User: How can a small helical protein grip a site where aromatic rings lie beside loops rich in acidic side chains? The target is an ADP ribosyltransferase domain-containing protein from Lactobacillus, and the binder is a 94-residue minibinder.

Target: MAISKYTSSDSYKINAALRHGEELDDDMKNLQYYLDSALTKLPKYDGDKPLQRDYFFTPDGAMEFMQQFTDGDEFMDKAYISSSKGHYGEGTEQVHVTIVKSETGRDISKYNSDEKEVLFARNTKFRVSNIKLGDDDIWYMDWSEIVE

Starting binder: SRLSGDERAAIDRARAAVERQFPGAPFFARMLRRYLRALEADPAPLAQRVRRYIRRLQRNREPTDDEEDEENFERMIALLREFDPDVQAAVARQ

Computed backbone of the complex, before any changes:
Amino acid sequence: MAISKYTSSDSYKINAALRHGEELDDDMKNLQYYLDSALTKLPKYDGDKPLQRDYFFTPDGAMEFMQQFTDGDEFMDKAYISSSKGHYGEGTEQVHVTIVKSETGRDISKYNSDEKEVLFARNTKFRVSNIKLGDDDIWYMDWSEIVE
Amino acid sequence: SRLSGDERAAIDRARAAVERQFPGAPFFARMLRRYLRALEADPAPLAQRVRRYIRRLQRNREPTDDEEDEENFERMIALLREFDPDVQAAVARQ
């Protein structure tokens, strides 16, 4: 099943290709096609709790990554965005994102025991706010989904 | 909910290994020390938490062009896998 394949080791390869505008090989084209279809059939996340997404970088990588964001600006990720209903970086992440508003995120937690994962389709847009470097040396920001 | 004697011993061994294996990589040593402290503070099934963390790290990590940093991520994952009895059993079988 496409969602099970995505939640294995394949998410990295397809997401890297999508973000860089690279041509997908046949396996990744099939994954994209069936994953896009499956996501329309799954229930949207409708809980009140914000979702969380943690990034793991080197120190220089985190600072370079954060340079693309400005408070109040929109951004669109060309890839799928994995998030969680629970905490998972355990304070070891370099960037901690709180998704404060989810309109189209799909709850895929039944395909991964204990992951509590909510997945956003390709080309989801967010407004960024509350960018700060915490006393713990972790970058924080909020994302609020924009639906046109 | 409390760490068993075996789990405590595993964490103590991991702490010693961090200082031995990462002397020139303070970023990775600090990352590991934070994680090992988190394991002590809120112990659920230790092996299950560590497996989940490794998977999340591998899925959500941004690769880098720095070969030494990539090697250090792999060494960090290898150290964390020592908490997983299934990995230890597979290694012993070889």

Reply: It has to cover greasy surface while giving nearby charges suitable partners. All structures and outcomes here are computed, with no binding measured.

User: The first trial pairs p.Leu57Ala with p.Arg59Phe. In the binder's third helix, Leu57 rests on target Phe56, while Arg59 hydrogen-bonds to target Ser82 and pairs with Glu117. What happens?

Reply: Predicted affinity decreases sharply, and no reliable pose emerges. Lost packing, lost charge or both could be responsible. The starting design remains the current lead.

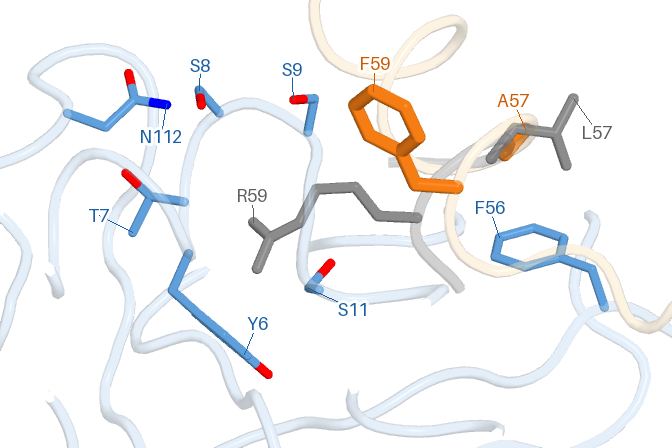
Mutations p.Leu57Ala and p.Arg59Phe near target Thr7, Ser11 and Phe56, with old side chains gray, new ones orange and target residues blue. These views use one predicted model apiece and draw its polar contacts as dashes; the text counts only contacts that most of the models share.

User: What about p.Asn60His, further along that helix, where the asparagine lies against target Phe56?

Reply: It is predicted to bind better and becomes the current lead. Histidine keeps that contact, adds packing on target Tyr88 and Glu115, and hydrogen-bonds to Glu115. A polar ring probably suits this junction of aromatic and acidic surface.

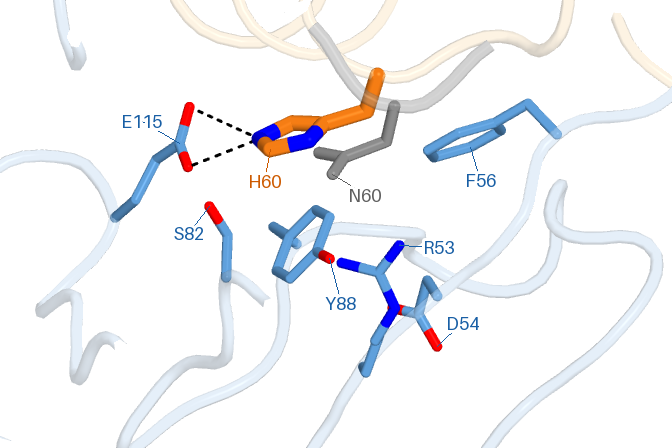
Mutation p.Asn60His with target Phe56, Tyr88 and Glu115.

User: Next come p.Ala38Ser and p.Glu62Ile. Ala38, in the second helix, grazes target Glu90. Glu62, in a loop, packs against target Phe57 and shares a backbone hydrogen bond with Phe56.

Reply: The pair is predicted to be tolerated, with no real gain, and is not kept. Serine hydrogen-bonds to target Glu90, while isoleucine retains the old contacts and adds target Tyr55. Added contacts need not raise predicted affinity.

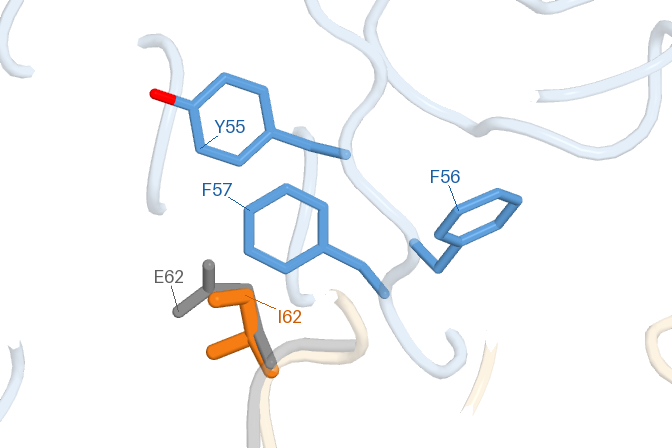
Mutation p.Glu62Ile with target Tyr55, Phe56 and Phe57.

User: And p.Arg56Glu? This third-helix arginine touches target Tyr88 and Glu115 and forms salt bridges with Glu90 and Asp114.

Reply: Predicted affinity decreases, so the current lead stands. Glutamate packs on target Phe56 and Tyr88 but loses the salt bridges. A negative charge is probably unwelcome among these acids.

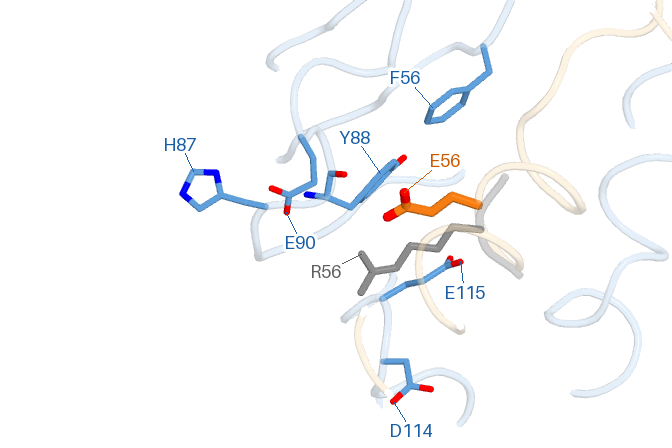
Mutation p.Arg56Glu with target Tyr88, Glu90, Asp114 and Glu115.

User: In the same helix, binder Tyr53 packs against target Thr92 and hydrogen-bonds to it. How does p.Tyr53Phe fare?

Reply: It is predicted to bind worse and is dropped. The ring still meets target Thr92, but the hydrogen bond disappears, suggesting that the hydroxyl matters.

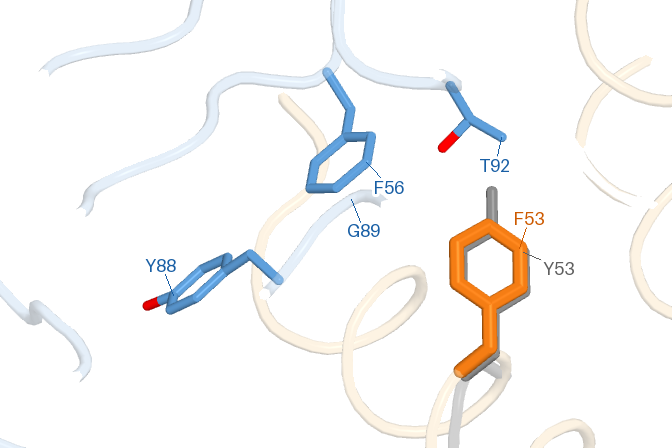
Mutation p.Tyr53Phe with target Phe56, Tyr88 and Thr92.

User: What of p.Arg59Met? The arginine now touches target Thr7, hydrogen-bonds to Ser11 and Ser82, and pairs with Glu115 and Glu117.

Reply: This is predicted to be very damaging and is rejected. Methionine only brushes target Ser8 and Ser11. It offers length, but apparently cannot replace the charged, hydrogen-bonding tip.

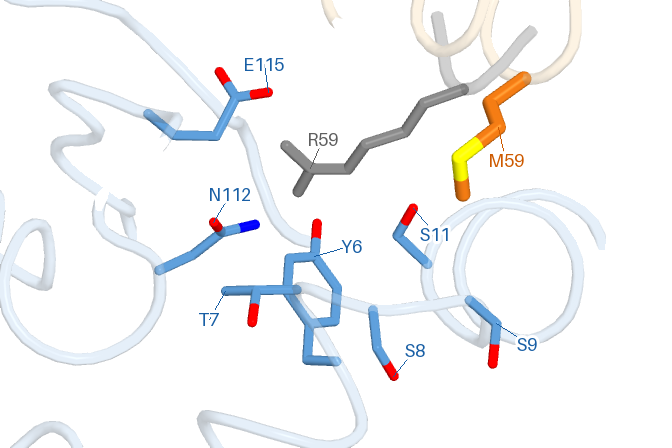
Mutation p.Arg59Met with target Thr7, Ser8, Ser11 and Glu115.

User: Then p.Glu62Asp shortens the loop residue that contacts target Phe57 and the Phe56 backbone.

Reply: Predicted affinity decreases, and the glutamate stays. Aspartate keeps both interactions, so its own contacts do not explain the result. Elsewhere, binder Arg52 and Arg59 lose salt bridges to target Asp114 and Glu115, which may contribute.

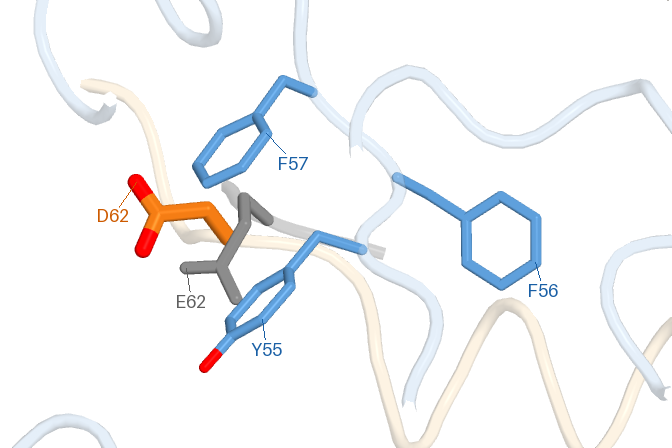
Mutation p.Glu62Asp with target Tyr55, Phe56 and Phe57.

User: Binder Asp69, in the fourth helix, sits against target Thr58. What does p.Asp69Ser do?

Reply: Predicted affinity is essentially unchanged, and the mutation is not carried forward. Serine also meets target Thr58, so this contact seems not to need a charge.

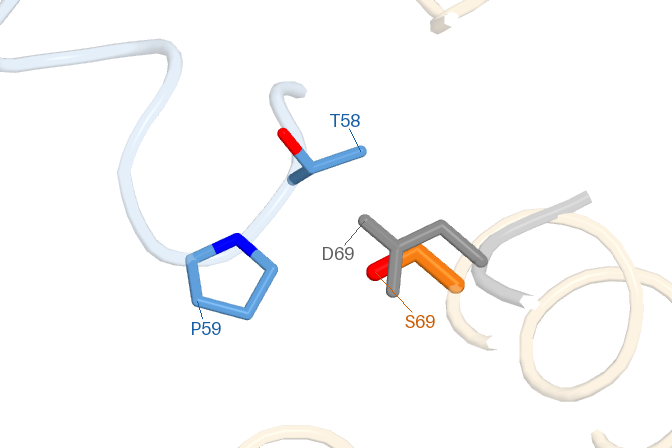
Mutation p.Asp69Ser with target Thr58 and Pro59.

User: How about p.Leu57Lys, replacing the leucine on target Phe56?

Reply: The design is predicted to bind far worse and is discarded. Its placement is too uncertain to assign contacts. Burying a charge at this nonpolar contact is a plausible cost.

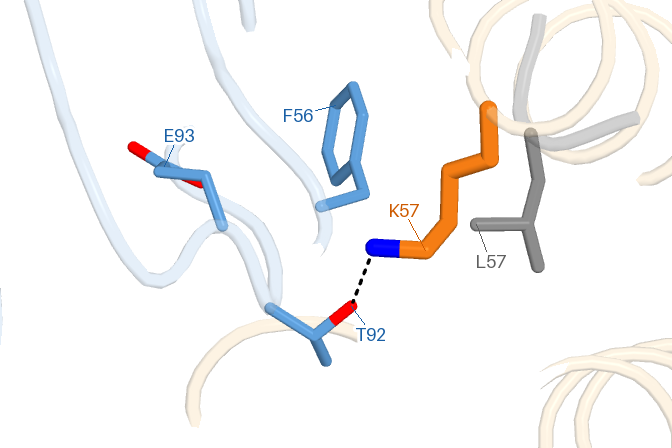
Mutation p.Leu57Lys with target Phe56, Thr92 and Glu93.

User: Now take p.Tyr35Phe with p.Glu62Trp. Tyr35, in the second helix, touches target Glu90 and Thr92, and Glu62 still meets target Phe56 and Phe57.

Reply: The combination is predicted to be advantageous, and both mutations enter the current lead. Phenylalanine retains only the Glu90 contact. Tryptophan keeps the backbone bond and spreads across target Arg19, Tyr55, Phe57 and Phe65. Covering that largely aromatic patch is a likely benefit, though this trial cannot separate the mutations.

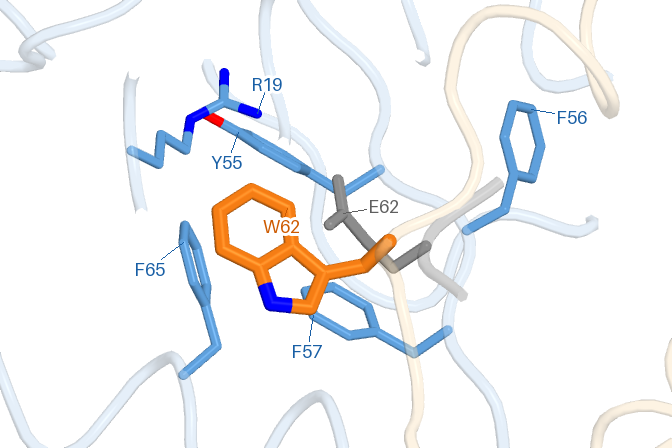
Mutation p.Glu62Trp with target Arg19, Tyr55, Phe57 and Phe65.

User: What about p.Arg59Lys with p.Arg61Ile? Arg59 here bonds to target Ser11 and the Thr7 and Ser8 backbone, and pairs with Glu115 and Glu117. Loop residue Arg61 leans on target Tyr12.

Reply: Predicted affinity decreases steeply, with no dependable pose, so neither is kept. Lysine preserves the charge but may be unable to reproduce arginine's spread of hydrogen bonds. The isoleucine could also be responsible.

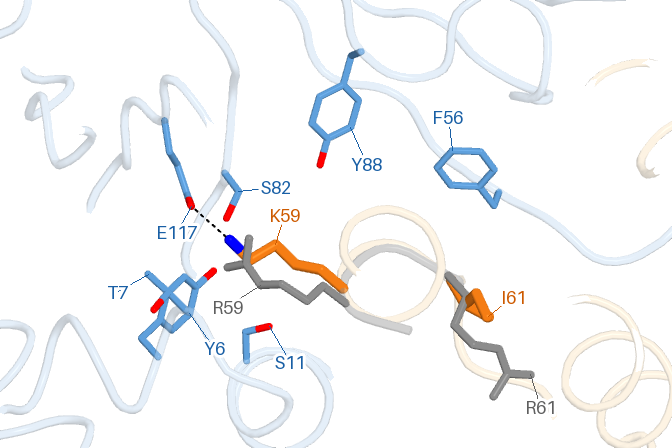
Mutations p.Arg59Lys and p.Arg61Ile with target Thr7, Ser11, Ser82 and Glu117.

User: Binder Met76, in the fourth helix, has no consistent contact with the target. What follows from p.Met76Arg?

Reply: It is predicted to bind much worse and is set aside. Arginine hydrogen-bonds to target Gln94 and the Phe57 backbone, but binder Phe27 loses target Phe57, and binder Phe28 loses target Thr58 and Pro59. The new bonds seem to come at the expense of more valuable packing.

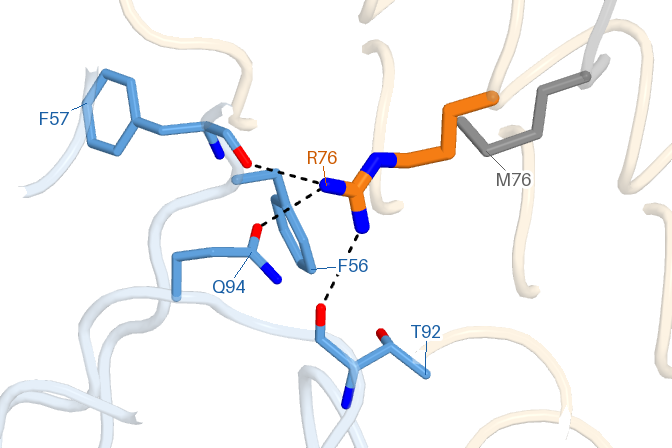
Mutation p.Met76Arg with target Phe57, Thr92 and Gln94.

User: Suppose p.His60Asn restores the original residue, replacing the histidine that packs on target Phe56 and Tyr88 and bonds to Glu115?

Reply: Predicted affinity decreases, so histidine stays. Asparagine hydrogen-bonds to target Arg53 and the backbone of Asp54 and Phe56, but gives up Tyr88 and Glu115. This agrees with the earlier comparison and suggests that bridging those residues is worth more.

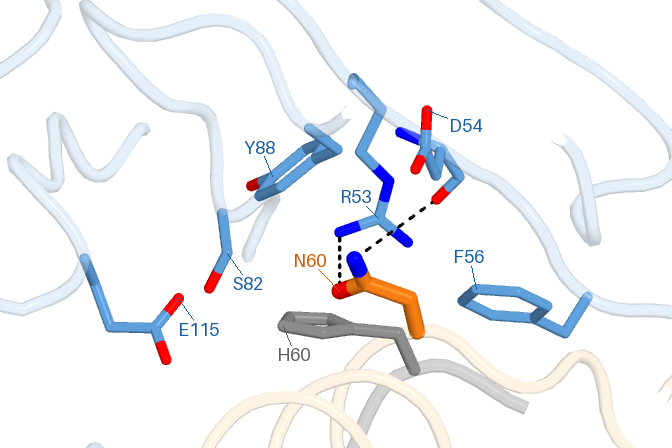
Mutation p.His60Asn with target Arg53, Asp54, Phe56, Tyr88 and Glu115.

User: Consider p.Arg34Lys with p.Trp62Ile. Arg34, in the second helix, touches target Gly91 and bonds to the Asp136 backbone. Trp62 covers target Arg19, Tyr55, Phe57 and Phe65.

Reply: Together they are predicted to be damaging, and the current lead is unchanged. Lysine trades its predecessor's contacts for packing on target Thr92, while isoleucine no longer reaches target Arg19 or Phe65. Either loss could matter.

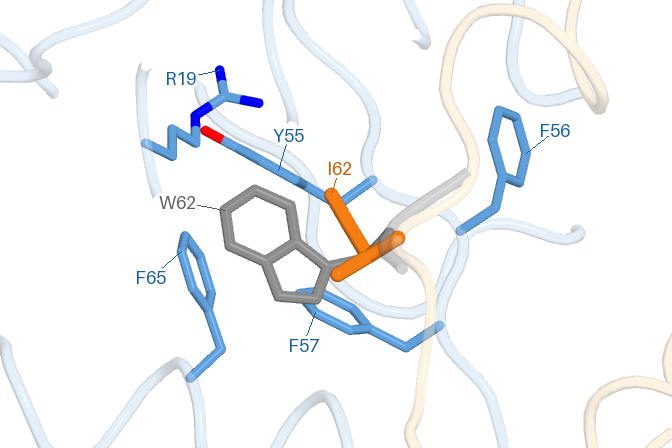
Mutation p.Trp62Ile with target Arg19, Tyr55, Phe57 and Phe65.

User: And p.Phe27Met with p.Pro63Trp? Phe27, in the second helix, packs on target Phe57, Thr58, Pro59 and Gln94, and loop residue Pro63 rests on target Tyr12.

Reply: This pair is predicted to bind far worse and is not adopted. Methionine holds only target Pro59 and Gln94, and tryptophan meets target Ala16 and His20 instead of Tyr12. Thinner packing or a less constrained loop could explain it.

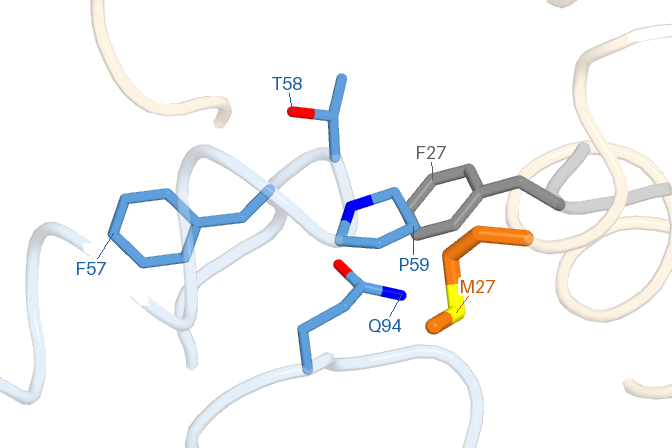
Mutation p.Phe27Met with target Phe57, Thr58, Pro59 and Gln94.

User: How does p.Arg56Glu behave in the current lead, where the arginine pairs with target Glu90 and Asp114, packs on Tyr88 and Glu115, and bonds to the Tyr88 backbone?

Reply: Again predicted affinity decreases, and arginine is retained. Glutamate keeps the packing but loses the polar bonds and sits close to target Glu115, where repulsion is likely.

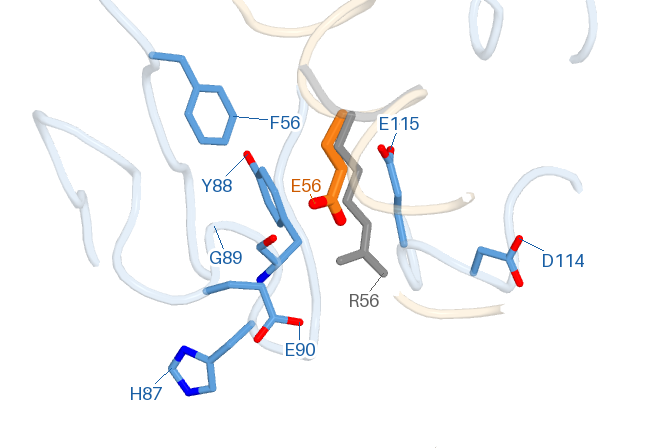
Mutation p.Arg56Glu with target Tyr88, Glu90, Asp114 and Glu115.

User: What if p.Arg56Glu comes with p.Trp62Ile, replacing both that salt-bridging arginine and the tryptophan on the target's aromatic patch?

Reply: The design is predicted to bind far worse and is rejected. Glutamate lies near the like charge of target Asp114, and isoleucine again misses target Arg19 and Phe65. The drop exceeds that of p.Arg56Glu alone, which supports a contribution from the tryptophan.

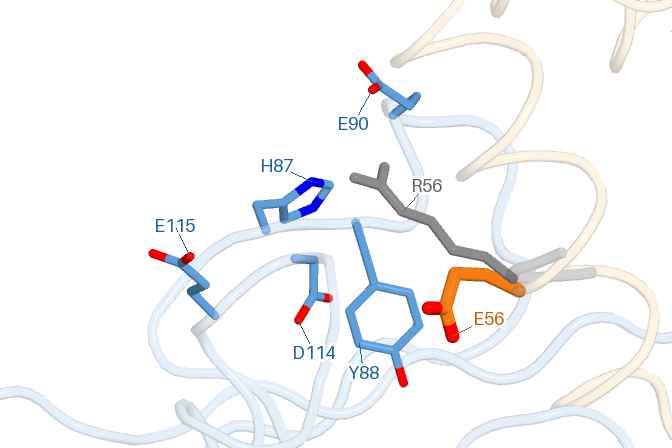
Mutation p.Arg56Glu with target His87, Tyr88, Glu90, Asp114 and Glu115.

User: Which design is best overall?

Reply: The one carrying p.Tyr35Phe, p.Asn60His and p.Glu62Trp. It is predicted to bind far better than the starting design, and its interface is modelled with confidence.

Final binder: SRLSGDERAAIDRARAAVERQFPGAPFFARMLRRFLRALEADPAPLAQRVRRYIRRLQRHRWPTDDEEDEENFERMIALLREFDPDVQAAVARQ

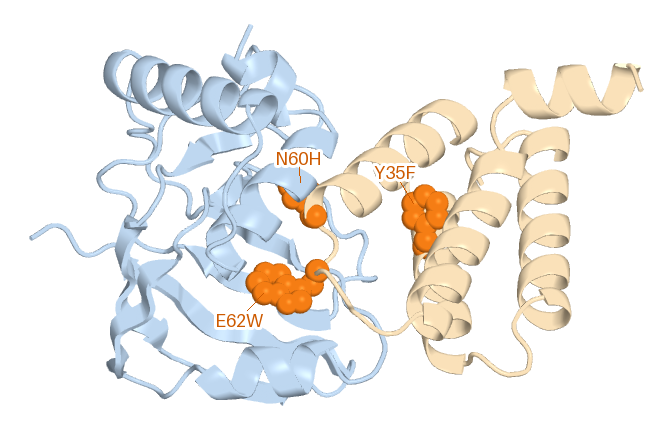
The whole final complex, with the target pale blue, the binder pale orange and side chains that differ from the start as orange spheres.

User: So what does this target want from a binder?

Reply: The predictions favor positive charge along the third helix, facing target Glu90, Asp114, Glu115 and Glu117. Binder Arg56 and Arg59 have the clearest support, while Arg49, Arg52 and Arg55 form salt bridges but are untested.

Around the target's aromatic residues, they favor nonpolar leucine at binder position 57, histidine at 60 to bridge rings and an acid, and a large aromatic side chain at 62 with its backbone bond intact. Binder Tyr53 is best left with its hydroxyl, and Phe27 and Phe28 appear to supply useful packing around target Thr58 and Pro59. Binder position 69 tolerates serine.

They disfavor an acid at binder position 56, lysine at 57, loss of arginine at 59, aspartate at 62, and arginine at 76, where new hydrogen bonds come with lost packing.